# A nanobody against a Leuconostoc DUF6290 protein

The target, a DUF6290 family protein from Leuconostoc (possibly one domain of it): MTKTLHVRLSDDDYEQIKIYAEFDHMSLSDYVRKTALHQNLDTNLYERIIYHTTTIASFDIFTVKEALAGEWETFSRAQKVTIGKRFAKQITDNNKRGLDKIVFVTTPKNKPQRYQFIG

The starting nanobody: QVQLQESGGGLVQAGGSLRLSCAASGRTPNIELMAWFRQTPGKEREFVAAIHFILDVTLYADSVKGRLTISRGNAKNTVSLQMNVLKPDDTAVYYCAALDVEDDDATNYWGQGTQVTVSS

The predicted pose of the binder on its target:
């Protein structure tokens, strides 16, 4: 048996959620459902970036573009912005807990955010 | 250029303690992070612990949690690694590493290493 949930979203929120769903190769409904159930979608992006960085030396400095390599060029401009923001938020949250092997590197305002892989 | 000098290595019996220190010097460094790595012959360098001066957080490898403690030293751009309840598996060359960030440039520096030997 299926139930329907109706939610009001601003135009900006709707478009942002749509971009997130497209990034994860999900329908909008699937994305909203999995996110509300606390299924860890940000771990998939994080794990993909970690996988790519493990082919690079420890203590290397990298950007999300570099970590995603050939995949990066398959994303739209809006997807690239979304990927960058989601990764930065996950790293910020993880760094506050002291558990992550990736840390921020101070980066000039007009440059892509840099990170360092410690592990 | 930035130079890193480790000190405090040596020989210790299993269960013992050592305190390593590392100081960064040279042209006015802007150090954001200092870390300890270790390496045994024939193996790749392994992360041990780090402290991020900007975020004010510490990070540890799972293998050393609860036994090793990284902390800021008394002087600017210094860190210490307190090593307790040492095991033979902790035997390695311990390297200090630092991230220097100046404007657009982010550069890693490495020390020469200090030997830690834990006898059984």
């Amino acid at each position: 048996m299926t139930k329907t949930l109706h939610v009001r979203l601003s135009d900006d929120d709707y478009e942002q959620i749509k971009i997130y769903a497209e990034f994860d190769h999900m329908s909008l409904s699937d994305y909203v459902r999995k996110t509300a159930l606390h299924q860890n979608l940000d771990t998939n992006l994080y794990e993909r970036i970690i996988y790519h960085t493990t082919t690079i030396a420890s203590f290397d400095i990298f950007t999300v573009k570099e970590a995603l390599a050939g995949e990066w060029e398959t994303f739209s401009r809006a997807q690239k912005v979304t990927i960058g923001k989601r990764f930065a938020k996950q790293i910020t949250d993880n760094n506050k807990r002291g558990l992550d092997k990736i840390v921020f590197v101070t980066t000039p305002k007009n440059k892509p955010q840099r990170y360092q892989f410690i592990g | 250029q930035v130079q890193l000098q480790e000190s405090g290595g040596g020989l210790v019996q299993a269960g013992g303690s050592l305190r390593l220190s590392c100081a960064a010097s040279g042209r006015t460094p802007n150090i954001e992070l200092m870390a300890w790595f270790r390496q045994t012959p024939g193996k790749e360098r392994e992360f041990v612990a780090a402290i991020h001066f900007i975020l004010d957080v510490t990070l540890y490898a799972d293998s050393v949690k609860g036994r090793l403690t990284i902390s800021r030293g008394n002087a600017k751009n210094t860190v210490s690694l307190q090593m307790n309840v040492l095991k033979p598996d902790d035997t390695a060359v311990y390297y200090c590493a630092a991230l220097d960030v100046e404007d657009d440039d982010a550069t890693n520096y490495w020390g020469q290493g200090t030997q830690v030997t834990v006898s059984s």

The site centers on the target's strand residues Phe59, Ile61, Val103 and Gln116, bordered by helical Asn95 and loops carrying Val105, Thr106, Arg114 and Ile118. Numbering is sequential along each chain. All structures and binding effects here are model predictions, with no experiment behind them.

## The face around target Phe59

Round 1, H52F/N108K, seemingly has far lower affinity than the start, our first working design. Binder His52 lies against target Val103, while binder Asn108 hydrogen-bonds to the target's Phe59 backbone and Gln116. The variant cannot be placed reliably, and either change could be responsible.

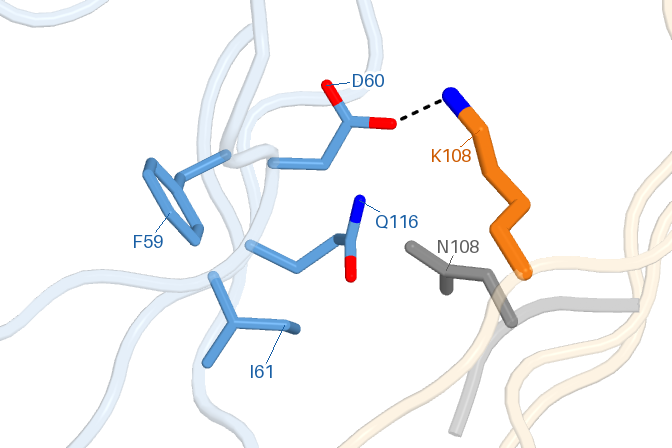
N108K near target Phe59, Ile61 and Gln116, with the old side chain gray, the new one orange and target residues blue. Only one of the repeated predictions is pictured each time, with dashes for its possible hydrogen bonds; the discussion ignores those that don't recur across predictions.

In round 2, E32D/L99E/T107N, predicted recognition is far poorer, again with no dependable binding geometry. Binder Glu32 hydrogen-bonds to target Thr106, which aspartate may be too short to reach. Binder Leu99 rests on target Ile61, Val105 and Gln116, a mostly nonpolar spot for a charge, while binder Thr107 only grazes that isoleucine.

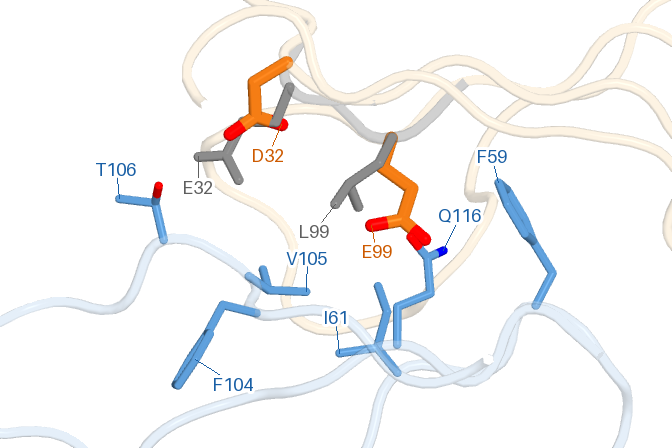
L99E and E32D, overlaid on the earlier pose, near target Ile61, Val105 and Thr106.

Round 3, E32I/A50P, appears to impair binding severely, leaving the docking uncertain. Isoleucine cannot make the glutamate's side-chain bonds to target Thr106, and proline may distort the binder strand near target Ile118.

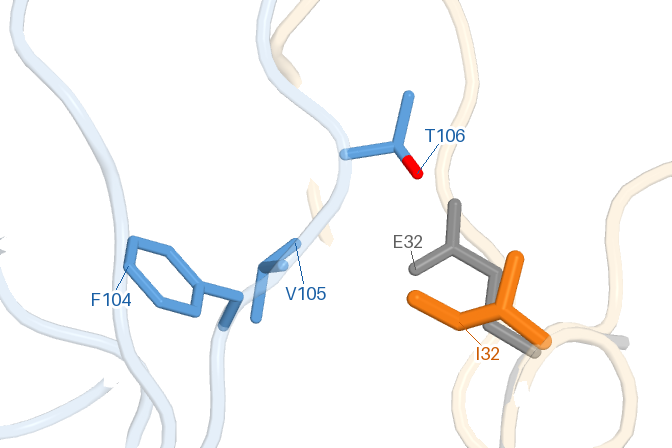
E32I, overlaid on the earlier pose, beside target Phe104, Val105 and Thr106.

Round 4, L33F/D103R, destabilizes the modelled complex. Binder Phe33 keeps the leucine's contacts with target Phe59 and Ile118 and adds Val103, but binder Ala35 loses target Phe59 and binder Leu99 loses Gln116. The ring may displace its neighbors. Binder Arg103, like the aspartate, only brushes target Pro108 and Arg114, where its charge is potentially unwelcome.

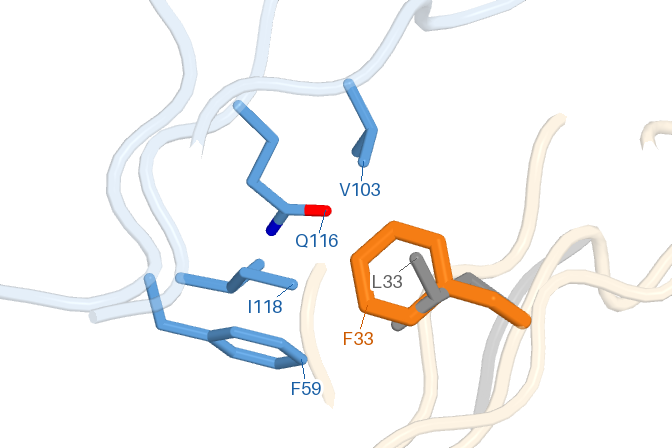
L33F among target Phe59, Val103 and Ile118.

## The edge along target Arg114

In round 5, L59T/D104S, predicted affinity is about the same, and the working design stays. Binder Thr59 meets target Ile118 as leucine does. Binder Ser104 retains the backbone hydrogen bond to target Arg114 and adds packing and a hydrogen bond with Lys111, without evident net benefit.

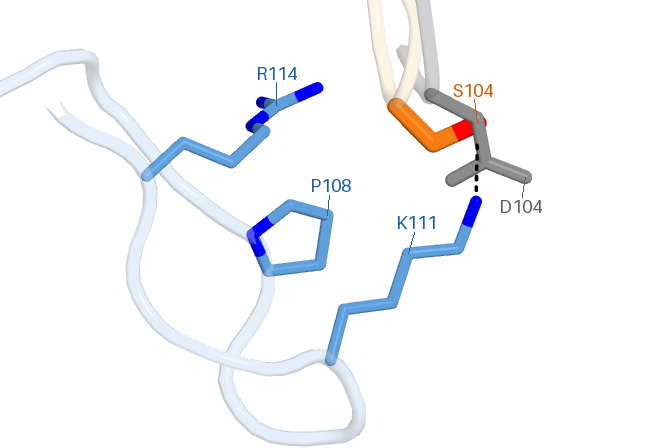
D104S beside target Pro108, Lys111 and Arg114.

With F53Y/I54V/D103G in round 6, modelled recognition improves, and this becomes the working design. Binder position 53 has no steady contact before or after, and 54 still just skims target Thr106. Binder Gly103 gains a backbone hydrogen bond to target Arg114, although binder Ala35 loses target Phe59. Glycine's flexibility plausibly lets CDR3 settle closer, but the credit belongs to the set.

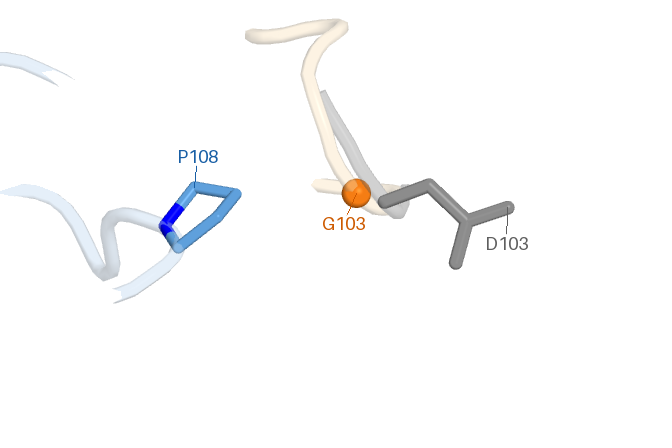
D103G near target Pro108.

Round 7, L59I/L99E, appears to weaken binding. Binder Ile59 keeps target Ile118 but loses target Leu99. Binder Glu99 keeps target Val105 and Gln116 and adds Phe59, yet partly burying a carboxylate there is probably costly. The complex remains well defined, so glutamate here need not produce round 2's collapse.

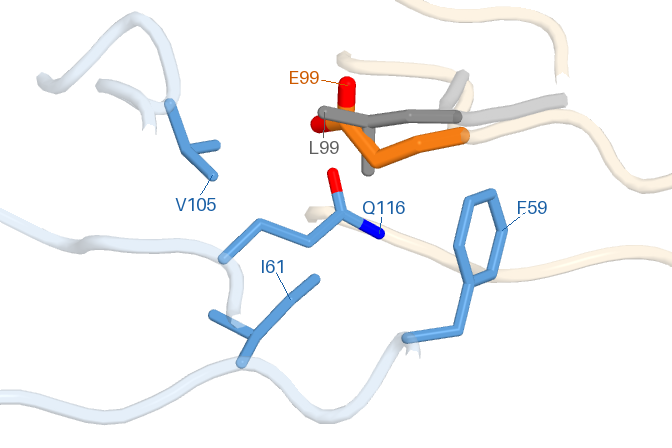
L99E among target Phe59, Ile61, Val105 and Gln116.

Round 8, D104Y/N108G, stabilizes the predicted complex and is carried forward. Binder Tyr104 preserves the backbone bond to target Arg114 and spreads across Thr107, Pro108, Lys111, Pro112 and Arg114. Proline rings and the aliphatic stems of basic residues make a natural bed for an aromatic ring. Binder Gly108 gives up the asparagine's hydrogen bonds, so these are dispensable here.

Elsewhere, the binder's Leu33, Phe37 and Val57 gain target Val103, Ile118 and Asn95 respectively, while its Leu55 loses target Phe104.

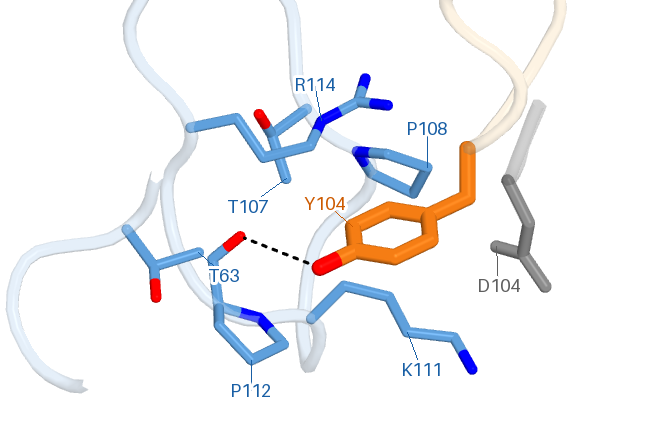
D104Y against target Thr107, Pro108, Lys111, Pro112 and Arg114.

## The patch at target Ile61 and Val105

Round 9, L99I/A106G, seemingly lowers affinity sharply and yields no trustworthy pose. Isoleucine branches closer to the backbone than leucine and may fit poorly against target Ile61, Val105 and Gln116. Binder Ala106 hardly meets the target, but glycine could loosen CDR3.

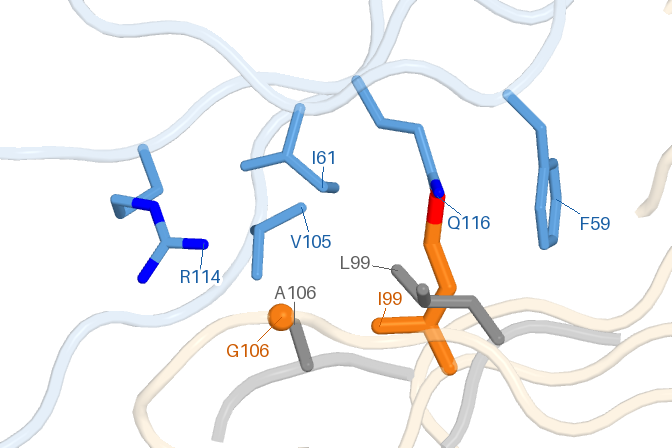
L99I and A106G near target Ile61, Val105, Arg114 and Gln116.

In round 10, L33W/A98Y/L99Y, predicted recognition is much poorer, and the binder's placement is unclear. Binder Leu33 covers target Phe59 and Val103, binder Ala98 grazes that phenylalanine, and binder Leu99 lies alongside. So many large rings probably overcrowd this area.

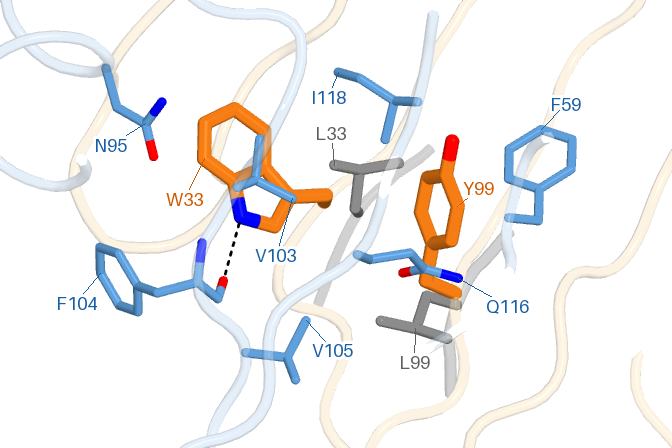
L99Y and L33W near target Phe59, Val103, Val105 and Ile118.

Round 11, T58Y/A106F, appears to impair binding greatly. Binder Tyr58 stays marginal to target Gly98, and binder Phe106 packs against target Ile61 and Arg114, which alanine only skims. Binder Val57 loses target Asn95, but the contacts do not explain so large a drop.

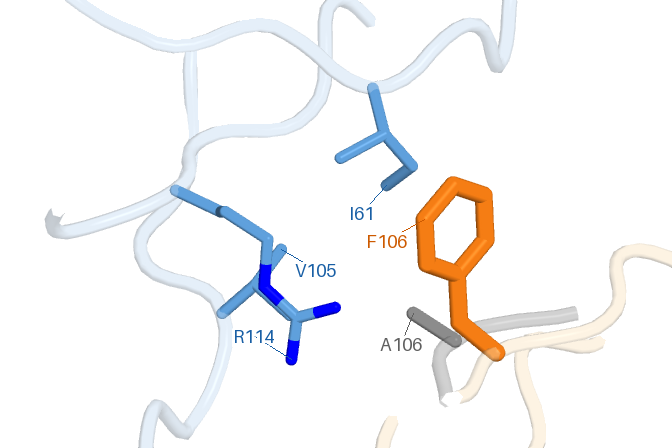
A106F beside target Ile61, Val105 and Arg114.

Round 12, L99W/Y104F, strongly destabilizes the modelled complex, leaving its geometry unresolved. Tryptophan may be too bulky for the leucine's seat on target Ile61 and Val105, while phenylalanine removes the hydroxyl from the ring lying along target Pro108 and Lys111.

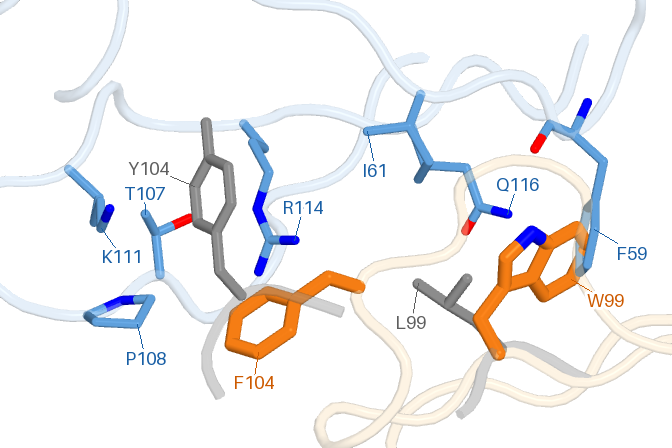
Y104F and L99W, overlaid on the earlier pose, near target Ile61, Pro108, Lys111 and Arg114.

For L55I/A98S/A106D, round 13, computed affinity is far lower, with no reliable docking. Isoleucine reshapes the contact with target Asn95. Serine and aspartate replace alanines bordering target Phe59 and Ile61, where polar groups may shed water without finding partners.

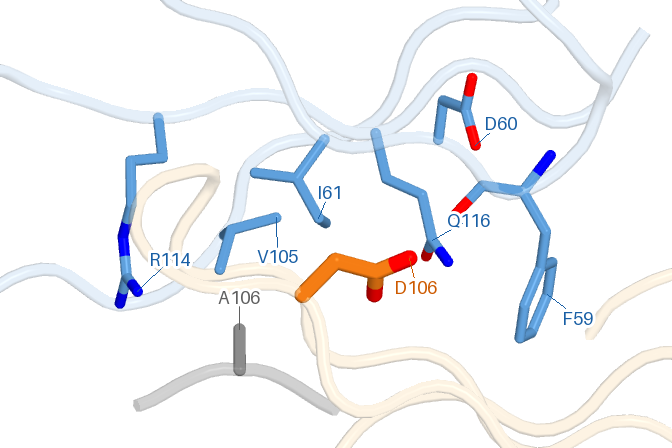
A106D, overlaid on the earlier pose, near target Ile61, Val105 and Arg114.

## The flanks at target Asn95 and Pro112

In round 14, L59F/D100Q, predicted recognition improves, and the variant becomes the working design. Binder Leu59 by now packs only against target Gly98, whereas phenylalanine spans the target's Asn95, Gly98, Leu99, Val103 and Ile118. Binder position 100 makes no steady contact either way, so filling this largely nonpolar hollow is the likelier cause, though the lost charge may matter.

The binder's Phe37 and Leu99 also gain target Ser58 and Phe59 respectively, while its Leu33 and Val57 lose target Val103 and Asn95.

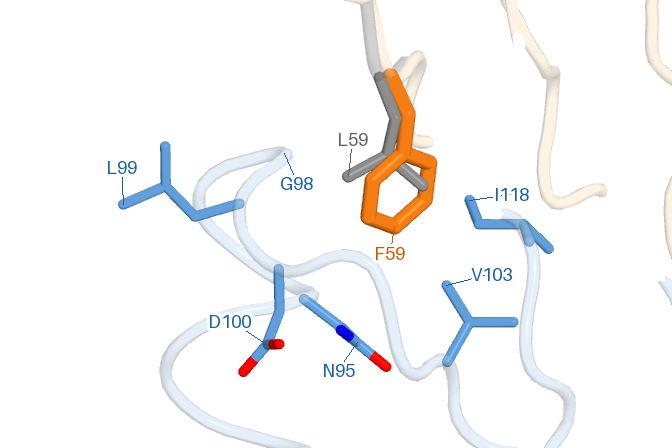
L59F among target Asn95, Gly98, Leu99, Val103 and Ile118.

Round 15, V101P/Y104F, appears to damage binding severely, and no clear pose emerges. Binder Val101 packs against target Val105 and Thr106, and proline could bend the loop away. In the working design, binder Tyr104 now also hydrogen-bonds to the target's Pro112 backbone, which a phenylalanine side chain cannot do.

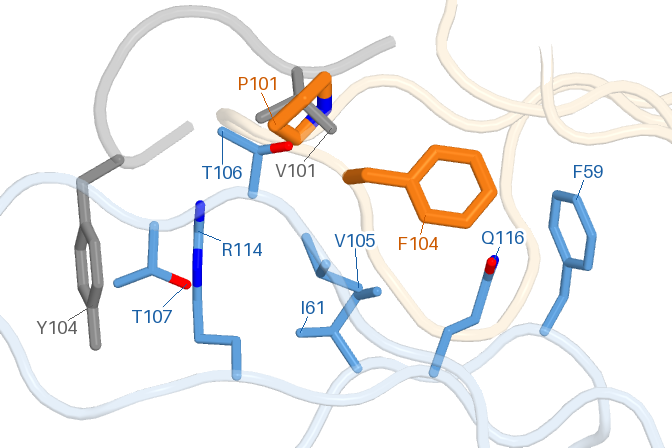
Y104F and V101P, overlaid on the earlier pose, near target Val105, Thr106, Thr107 and Arg114.

Round 16, V57R/T58S/Y104H, greatly destabilizes the predicted complex, whose arrangement becomes uncertain. Arginine replaces a valine touching target Lys96, risking repulsion, while binder position 58 is peripheral. Histidine offers less surface and reach than tyrosine along the target's Pro112 loop.

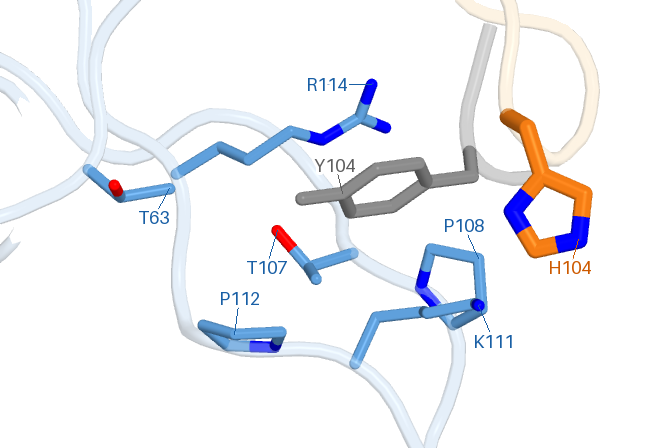
Y104H near target Pro108, Lys111, Pro112 and Arg114.

Round 17, F59W/Y104W, seemingly lowers affinity. Binder Trp59 trades packing on target Leu99 for a hydrogen bond to the target's Asp100 backbone. Binder Trp104 keeps the loop packing and the backbone bond to target Arg114, but lacks the hydrogen bond to Pro112. Binder Phe47 gains target Lys101, and binder Val57 loses Lys96. The larger rings may simply fit less well.

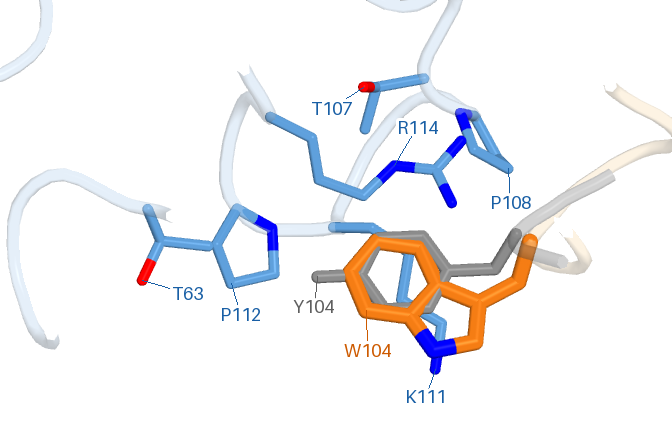
Y104W against target Thr107, Pro108, Lys111, Pro112 and Arg114.

## The whole interface

The best design comes from round 14 and carries F53Y/I54V/L59F/D100Q/D103G/D104Y/N108G. It is predicted to bind far better than the start, with a confidently modelled interface.

Its sequence: QVQLQESGGGLVQAGGSLRLSCAASGRTPNIELMAWFRQTPGKEREFVAAIHYVLDVTFYADSVKGRLTISRGNAKNTVSLQMNVLKPDDTAVYYCAALQVEGYDATGYWGQGTQVTVSS

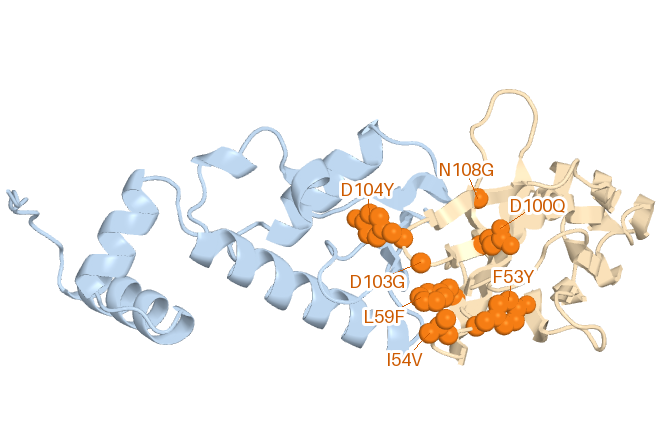
The final complex, with the target pale blue, the binder pale orange and side chains differing from the start as orange spheres.

The predictions favor a nonpolar cover for target Phe59 and Ile118, supplied by the binder's Leu33, Phe37, Phe47, Ala97, Leu99 and Trp110. Binder position 99 does best as leucine: every variant replacing it fares worse, though always with other changes present.

On one flank, the models favor phenylalanine at binder position 59, in the hollow by target Val103. On the other, they favor the binder's Gly103 and Tyr104, both backbone-bonded to target Arg114, with the tyrosine lying along the Pro112 loop. The binder's Glu32 and His52 supply hydrogen bonds to target Thr106 and the Phe104 backbone.

Since no change is tested alone, the cautions are inferences. The predictions argue against charge at binder 99, extra bulk at 33, 98, 99 or 106, proline at 50 or 101, and other rings at 104. Added contacts alone do not ensure better predicted binding.